# Nanobody mutants against a PspA/IM30 family protein

Our target is a PspA/IM30 family protein from the FCB group: MSLWHTIKKELDGSFDAVRKSLSEALDMAEDLTRKGRTKLEVQSAKSDIRSQMTELGGRVHQMVVEEGITDVSGDVEVQSILDRIKLLEQKIEENEEDLRRESALRAEKTAG

Our starting nanobody, numbered sequentially along the chain, is: DVQLVESGGGLVQPGGSLRLSCAASGRTSSIYYMGWFRQAPGKEREFIGAIDWEKGKPYYALSEKGRFTISRDNSKNTLYLQMNSLRPEDTAVYYCAAGLIVGFNPDKWKYWGQGTLVTVSS

Predicted starting complex, target first:
Amino acid sequence: MSLWHTIKKELDGSFDAVRKSLSEALDMAEDLTRKGRTKLEVQSAKSDIRSQMTELGGRVHQMVVEEGITDVSGDVEVQSILDRIKLLEQKIEENEEDLRRESALRAEKTAG
Amino acid sequence: DVQLVESGGGLVQPGGSLRLSCAASGRTSSIYYMGWFRQAPGKEREFIGAIDWEKGKPYYALSEKGRFTISRDNSKNTLYLQMNSLRPEDTAVYYCAAGLIVGFNPDKWKYWGQGTLVTVSS
Repeated sequence: MSLWHTIKKELDGSFDAVRKSLSEALDMAEDLTRKGRTKLEVQSAKSDIRSQMTELGGRVHQMVVEEGITDVSGDVEVQSILDRIKLLEQKIEENEEDLRRESALRAEKTAG
Repeated sequence: DVQLVESGGGLVQPGGSLRLSCAASGRTSSIYYMGWFRQAPGKEREFIGAIDWEKGKPYYALSEKGRFTISRDNSKNTLYLQMNSLRPEDTAVYYCAAGLIVGFNPDKWKYWGQGTLVTVSS
């Protein structure tokens, strides 16, 4: 068992606690405004990106140090992690754009 | 609460096509995203893609480029998955999910159907 697998197990426990807290907030979010839900989604996606970046680092370390593999770009697991990060980044940008639009509209309504 | 019922699974030959449906009922105002996952034997549940229910905008796992299309019929509260150019490795139980946010992690999705089996074999 590699050191990364041991570290990942401990980190997964920490990420699990954050995930559980977000899941509980999502269970209560049916009453949130659209703005509140959008903000929660951004925070959830940022948390997922941190987790995926950590997994990526662990996989790359395992490949280079333990397996002697230097071409990481062809690895299926690396590609899967990169795909997940790309999806999460896209959703963050879209949600942050929505929040900027709502703030601009609200500022217009209160100017006067 | 929300109930999700998948249908349309079955046996199909490699290269074939199949359209899955997922009907949502109950408190559907609690649904902001609906999506598809699949689980092949011995593997973890895998995110395929989802649709923002209000905007109608689909999001796909990049590995499914061009073969799968997600759509919805808002008047019927029904989600669709059109699968083309099917391969034996697409054999899995396909699950419909619904929730407040999109994510590849199944834990983010509050409501789940019971699944429909798709078998791709000659």

Every structure and binding outcome we discuss is computed rather than measured.

## Phe104 to Asp

In the Phe104 to Asp mutant, predicted binding is far weaker than in the starting design, our incumbent. Phe104, in the binder's CDR3 loop, rests against the target's Gln52, Arg84 and Leu88. With aspartate, the binder cannot be placed reliably. A short, charged side chain is probably a poor substitute for that broad ring, even near an arginine.

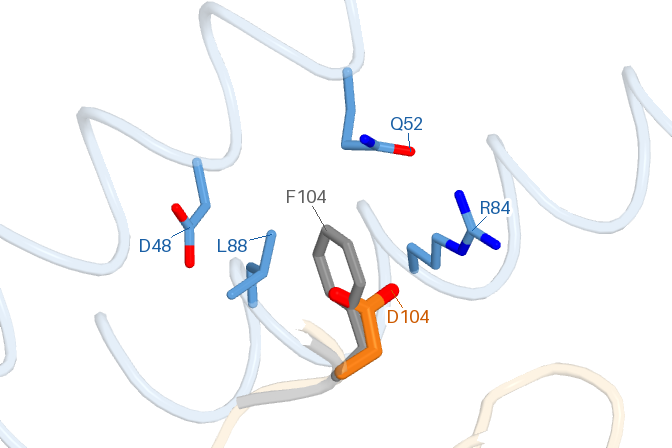
Phe104 to Asp is laid onto the earlier pose near target Gln52, Arg84 and Leu88, with the old side chain gray, the new one orange and target residues blue. The close-ups each come from a single predicted structure, whose polar contacts are dashed; a bond that most other predictions lack is treated as absent in the text.

## Ile101 to Arg, Phe104 to Tyr and Lys108 to Thr

Once we change Ile101 to Arg, Phe104 to Tyr and Lys108 to Thr, the binder is expected to grip far more loosely than the incumbent. All three original residues touch the target: Ile101 at Leu26 and Glu41, Phe104 around Leu88, and Lys108 at Ser44 and Asp48. The new complex is uncertain, and we cannot apportion the blame.

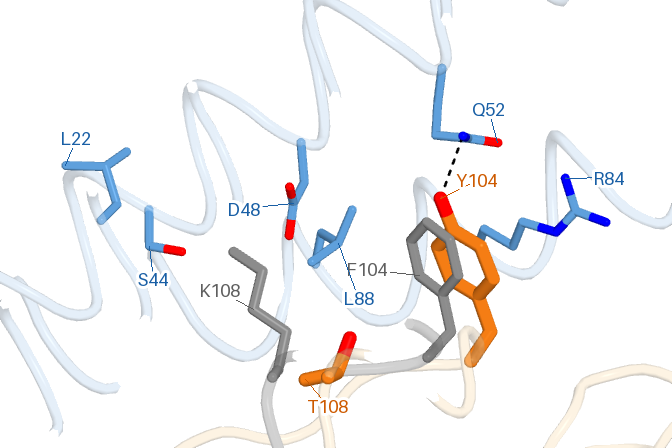
Phe104 to Tyr and Lys108 to Thr appear with target Ser44, Asp48, Gln52 and Leu88.

## Lys110 to Asn

The binder with Lys110 to Asn is a weaker predicted hit than the incumbent. Lys110, in CDR3, forms a salt bridge with target Glu30. We have no dependable structure for the mutant, but neutral asparagine cannot supply that charge pairing.

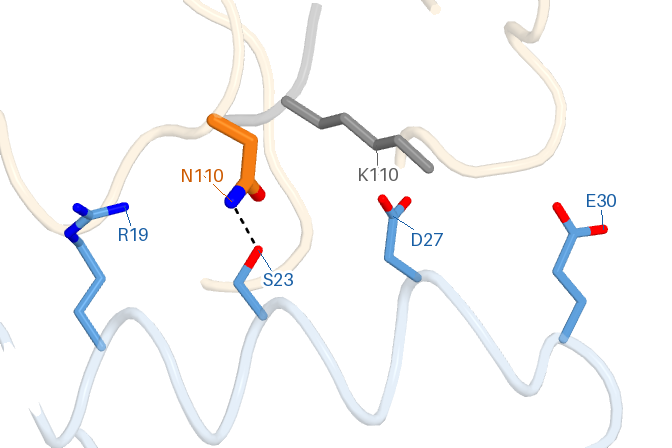
Lys110 to Asn appears with target Asp27 and Glu30.

## Lys108 to Ser

The Lys108 to Ser mutant is predicted to bind less avidly than the incumbent. This CDR3 lysine gives target Ser44 a hydrogen bond and Asp48 a salt bridge. Serine is uncharged and presumably too short, although the mutant's placement is too uncertain to check.

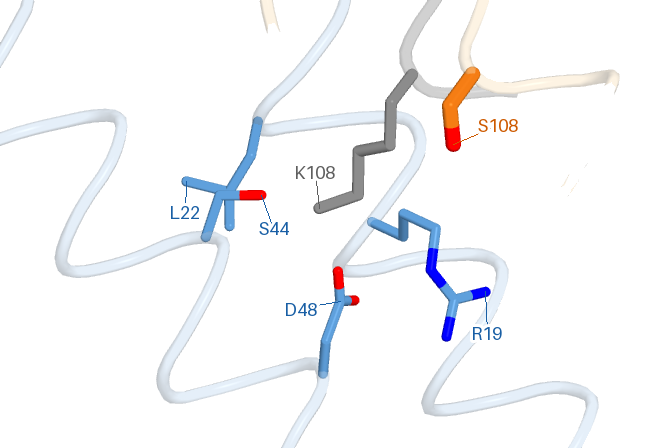
Lys108 to Ser appears with target Arg19, Leu22, Ser44 and Asp48.

## Val102 to Leu

For Val102 to Leu, the computed verdict is greatly improved binding relative to the incumbent. Both side chains lean from CDR3 onto target Lys91. With leucine, the binder's backbone also gains hydrogen bonds, from position 102 to target Glu41 and from position 100 to target Arg37. The longer side chain may seat the loop better. This mutant becomes the incumbent.

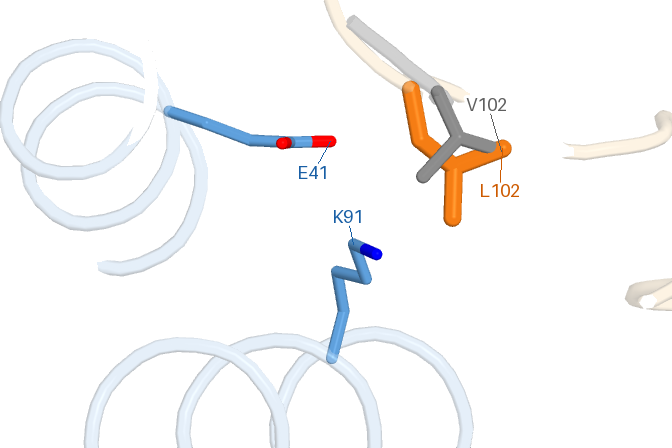
Val102 to Leu appears with target Glu41 and Lys91.

## Tyr32 to Arg

In the Tyr32 to Arg mutant, modelled binding is weaker than in the incumbent. The CDR1 tyrosine lies against target Arg37, whereas the arginine ends up near target Lys91, where like charges probably repel. Elsewhere, binder Leu100 loses its backbone bond, and Phe104 trades contact with target Asp48 and Gln52 for Leu87.

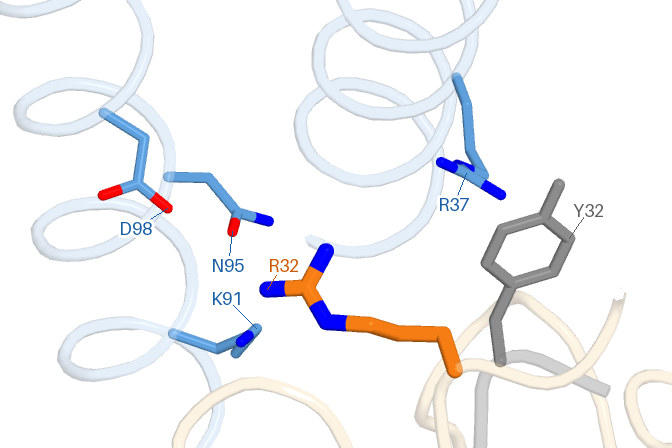
Tyr32 to Arg appears with target Arg37 and Lys91.

## Leu100 to Thr

Once we change Leu100 to Thr, the binder is expected to grip more tightly than the incumbent. This CDR3 position still touches target Ala29 and Glu30, but gives up Leu26 and the backbone bond to Arg37. So where is the gain? Possibly in CDR1, where Ser30 now meets target Glu30 and Tyr32 hydrogen-bonds to Arg37. We carry Thr100 forward.

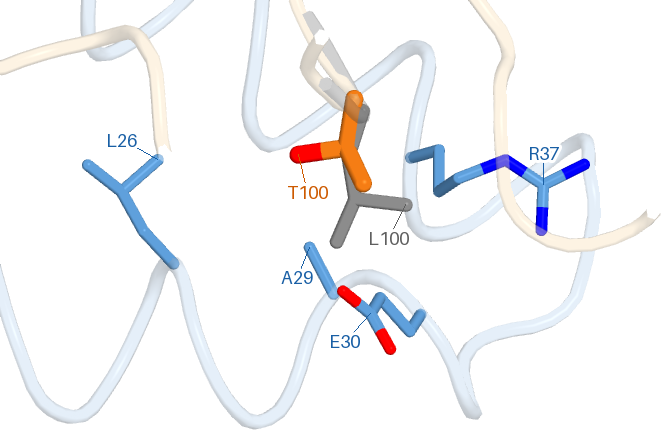
Leu100 to Thr appears with target Leu26, Ala29, Glu30 and Arg37.

## Lys108 to Ser alongside Thr100 and Leu102

The binder with Lys108 to Ser is now a far weaker predicted hit than the incumbent. Lysine reaches target Leu22, Ser44 and Asp48, while serine makes no lasting contact. The effect seems to spread along the loop, since binder Thr100 loses its packing on target Glu30 and Tyr111 loses its hydrogen bond there.

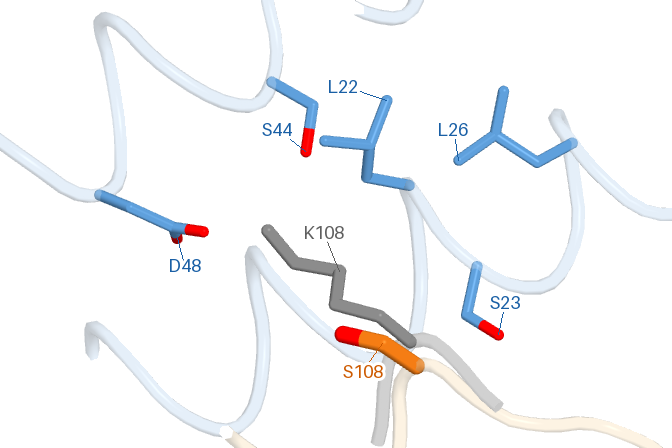
Lys108 to Ser appears with target Leu22, Ser44 and Asp48.

## Tyr32 to Pro, Gly103 to Thr and Phe104 to Tyr

The mutant combining Tyr32 to Pro, Gly103 to Thr and Phe104 to Tyr is predicted to bind more avidly than the incumbent. Proline lets go of target Arg37. Thr103 hydrogen-bonds to target Asp48, where glycine offered no stable contact, and Tyr104 keeps the ring's packing while adding a hydrogen bond to Gln52.

Nearby, binder Ile31 takes over from Thr100 against target Glu30. The added hydrogen bonds plausibly help, but we cannot credit any one mutation. All three go forward.

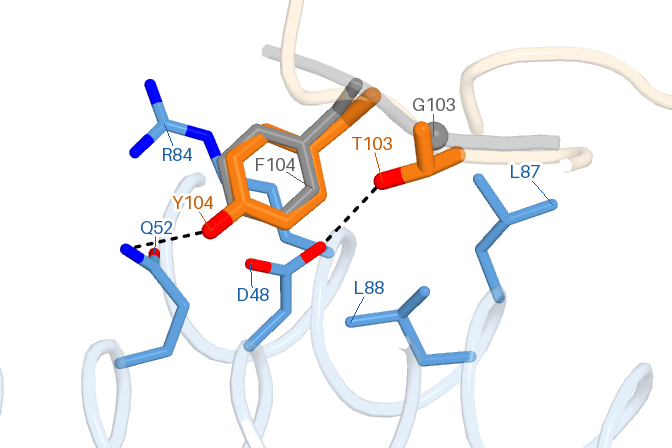
Phe104 to Tyr and Gly103 to Thr appear with target Asp48, Gln52, Arg84 and Leu88.

## Leu102 to Phe, Asn105 to Ser and Lys108 to Ser

For Leu102 to Phe, Asn105 to Ser and Lys108 to Ser, the computed verdict is greatly weakened binding relative to the incumbent. Phe102 still touches target Leu87 and Lys91 but lacks the backbone bond to Glu41. Positions 105 and 108 both abandon target Asp48 for Arg19. Given its record as a single mutation, Lys108 to Ser could explain much of this.

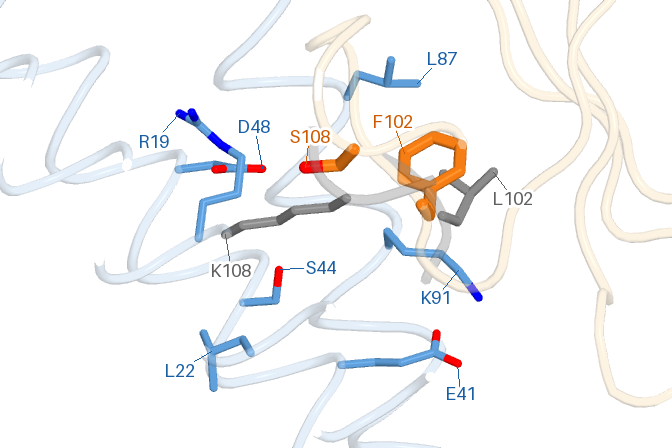
Lys108 to Ser and Leu102 to Phe appear with target Arg19, Glu41, Asp48 and Lys91.

## Ile31 to Tyr, Ile101 to Leu and Leu102 to Asp

With Ile31 to Tyr, Ile101 to Leu and Leu102 to Asp, predicted binding is far weaker than in the incumbent. The original residues together cover target Leu26, Glu30, Glu41, Ser44, Leu87 and Lys91. Putting aspartate near the acidic Glu41 and oily Leu87 looks costly, but without a trustworthy structure or separate mutants, that remains a guess.

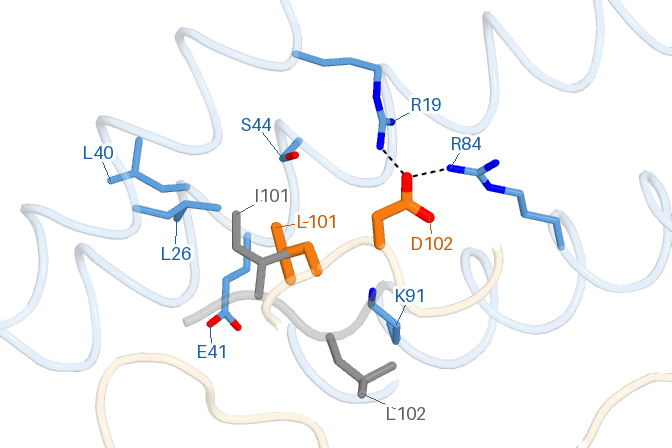
Ile101 to Leu and Leu102 to Asp appear with target Leu26, Glu41, Ser44 and Lys91.

## Lys108 to Ser alongside Pro32, Thr103 and Tyr104

Once we change Lys108 to Ser in this incumbent, the expected grip is far looser. Here you can see both of lysine's jobs: its carbon chain lies along target Leu22 and Leu26, while its charged tip bonds to Ser44 and Asp48. Serine sustains none of this, and binder Lys110 also loses its salt bridge to target Asp27.

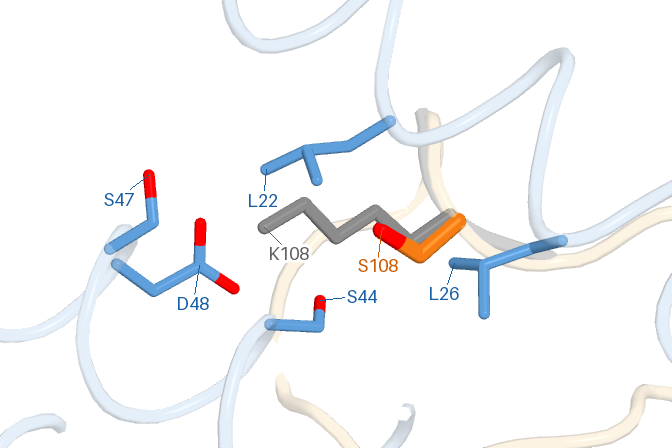
Lys108 to Ser appears with target Leu22, Leu26, Ser44 and Asp48.

## Ser30 to Asp, Ile31 to Tyr and Tyr104 to Gln

The binder with Ser30 to Asp, Ile31 to Tyr and Tyr104 to Gln is a far weaker predicted hit than the incumbent. Ser30 and Ile31 both touch target Glu30, which might repel an aspartate, and glutamine removes the ring lying on target Arg84 and Leu88. No convincing arrangement emerges to test either idea.

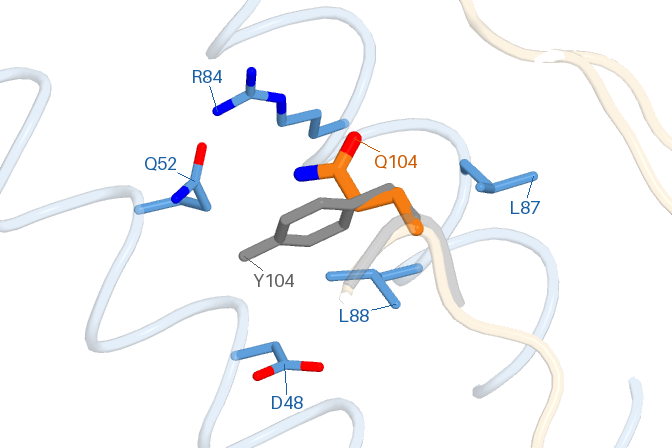
Tyr104 to Gln is laid onto the earlier pose near target Gln52, Arg84 and Leu88.

## Ser29 to Gly, Ile31 to Arg and Tyr104 to Trp

The mutant combining Ser29 to Gly, Ile31 to Arg and Tyr104 to Trp is predicted to bind far less avidly than the incumbent. Glycine loses only a glancing contact with target Arg37, and Arg31 gains a salt bridge to target Glu30. Trp104, however, loses target Asp48, Leu88 and the hydrogen bond to Gln52, while binder Thr100 and Ile101 shed packing too. Perhaps the bulkier ring unseats CDR3, though we cannot separate its effect.

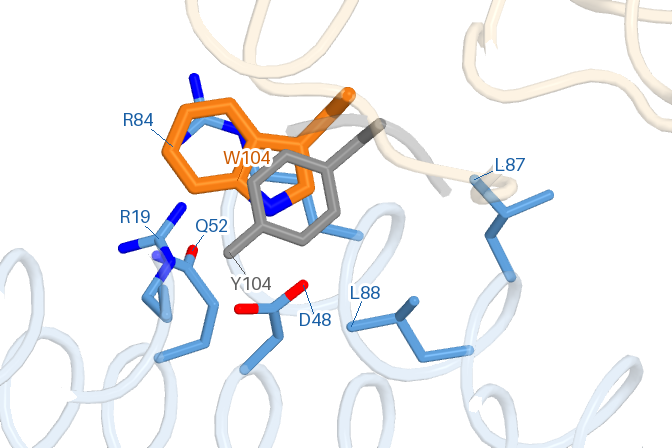
Tyr104 to Trp appears with target Asp48, Gln52, Arg84 and Leu88.

## Ser30 to Lys

For Ser30 to Lys, the computed verdict is binding roughly unchanged from the incumbent. This CDR1 position exchanges contact with target Glu30 for a salt bridge with target Asp31, while binder Ile101 and Lys108 slip off Leu26. Gain and loss may cancel, and we keep serine.

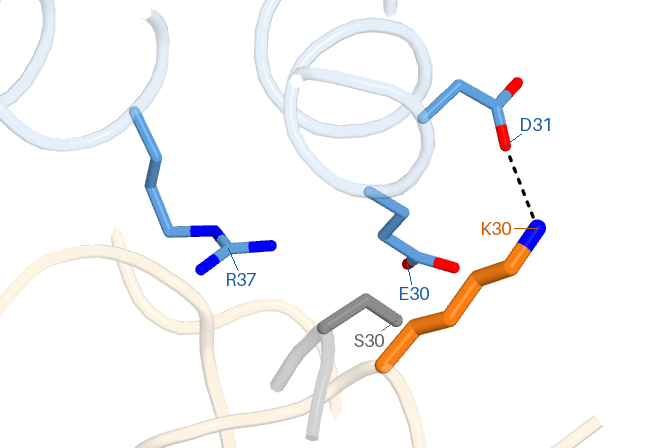
Ser30 to Lys appears with target Glu30, Asp31 and Arg37.

## Thr100 to Leu, Leu102 to Phe and Tyr104 to Leu

With Thr100 to Leu, Leu102 to Phe and Tyr104 to Leu, modelled binding is weaker than in the incumbent. Phe102 preserves that position's contacts. Leu104 makes a backbone bond to target Asp48 but loses Gln52. Leu100 touches target Glu30 as binder Ser30 and Ile31 leave it, which fits our earlier preference for threonine without proving it the cause.

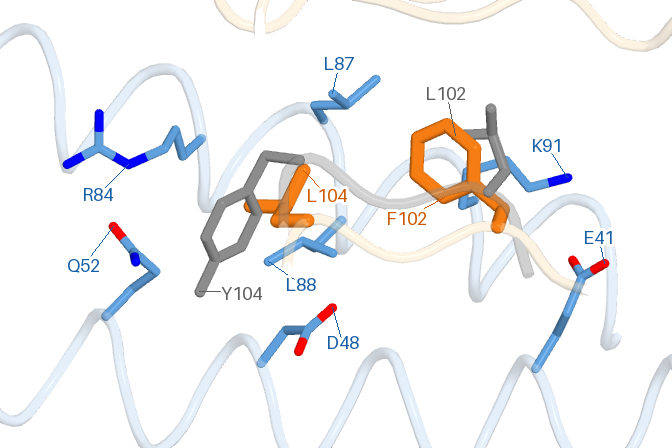
Tyr104 to Leu and Leu102 to Phe appear with target Glu41, Asp48, Gln52 and Lys91.

## Ile101 to Tyr

Once we change Ile101 to Tyr, the binder is expected to grip more loosely than the incumbent. Tyrosine keeps target Glu41 and Ser44 but misses Leu26, and binder Ser30, Ile31 and Thr100 lose their packing. The ring may be too large to let both loops sit close.

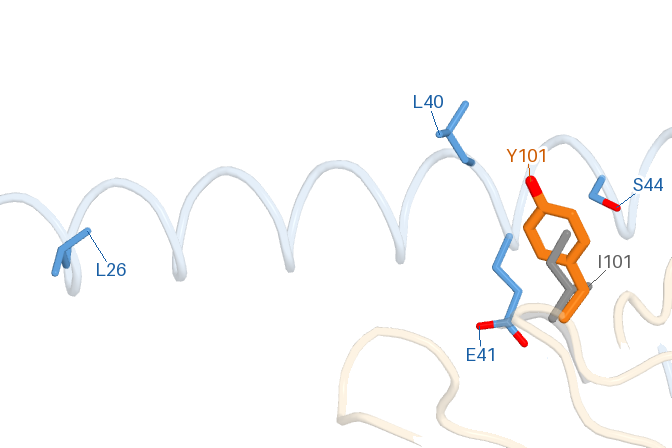
Ile101 to Tyr appears with target Leu26, Glu41 and Ser44.

## Ile31 to Phe

The binder with Ile31 to Phe is a weaker predicted hit than the incumbent. Isoleucine rests on target Glu30, whereas phenylalanine finds no steady partner. Binder Tyr33 and Leu102 lose some packing, and Tyr111 loses its hydrogen bond to Glu30, suggesting a shift that extends beyond CDR1.

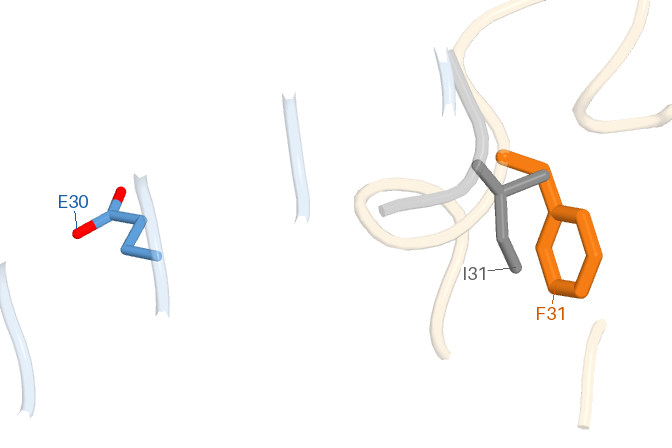
Ile31 to Phe appears with target Glu30.

## The design and its target

Our best design carries Tyr32 to Pro, Leu100 to Thr, Val102 to Leu, Gly103 to Thr and Phe104 to Tyr. Its interface is confidently modelled, and its predicted binding ranks far above the start.

Here is its sequence: DVQLVESGGGLVQPGGSLRLSCAASGRTSSIPYMGWFRQAPGKEREFIGAIDWEKGKPYYALSEKGRFTISRDNSKNTLYLQMNSLRPEDTAVYYCAAGTILTYNPDKWKYWGQGTLVTVSS

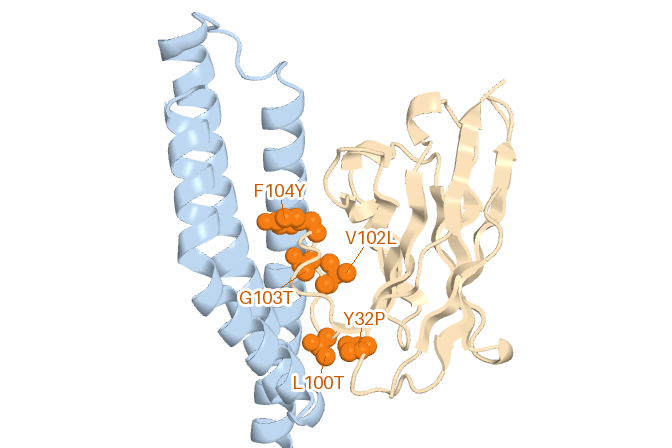
The whole complex shows the target in pale blue and the binder in pale orange, with side chains that differ from the start as orange spheres.

So what does this helical target want? The predictions favor a CDR3 that combines close packing with polar bonds. The clearest case is binder Lys108, whose length and charge suit target Leu22, Ser44 and Asp48. Lys110 supplies another favored positive charge near target Asp27 and Glu30.

At binder positions 100 to 102, the predictions favor threonine, isoleucine and leucine. At 104 they favor a single aromatic ring, with tyrosine ranking best in the company of Thr103 and Pro32. Binder Tyr33, Lys55, Lys57 and Tyr59 add bonds across target Glu41, Lys91, Glu94 and Asp98, although no mutant tests them.

On the binder, the predictions advise against shortening Lys108, neutralizing Lys110, placing arginine at 32 or aspartate at 104, and crowding positions 31 or 101 with aromatic rings. They also suggest that a new salt bridge is worth little when CDR3 loses packing at the same time.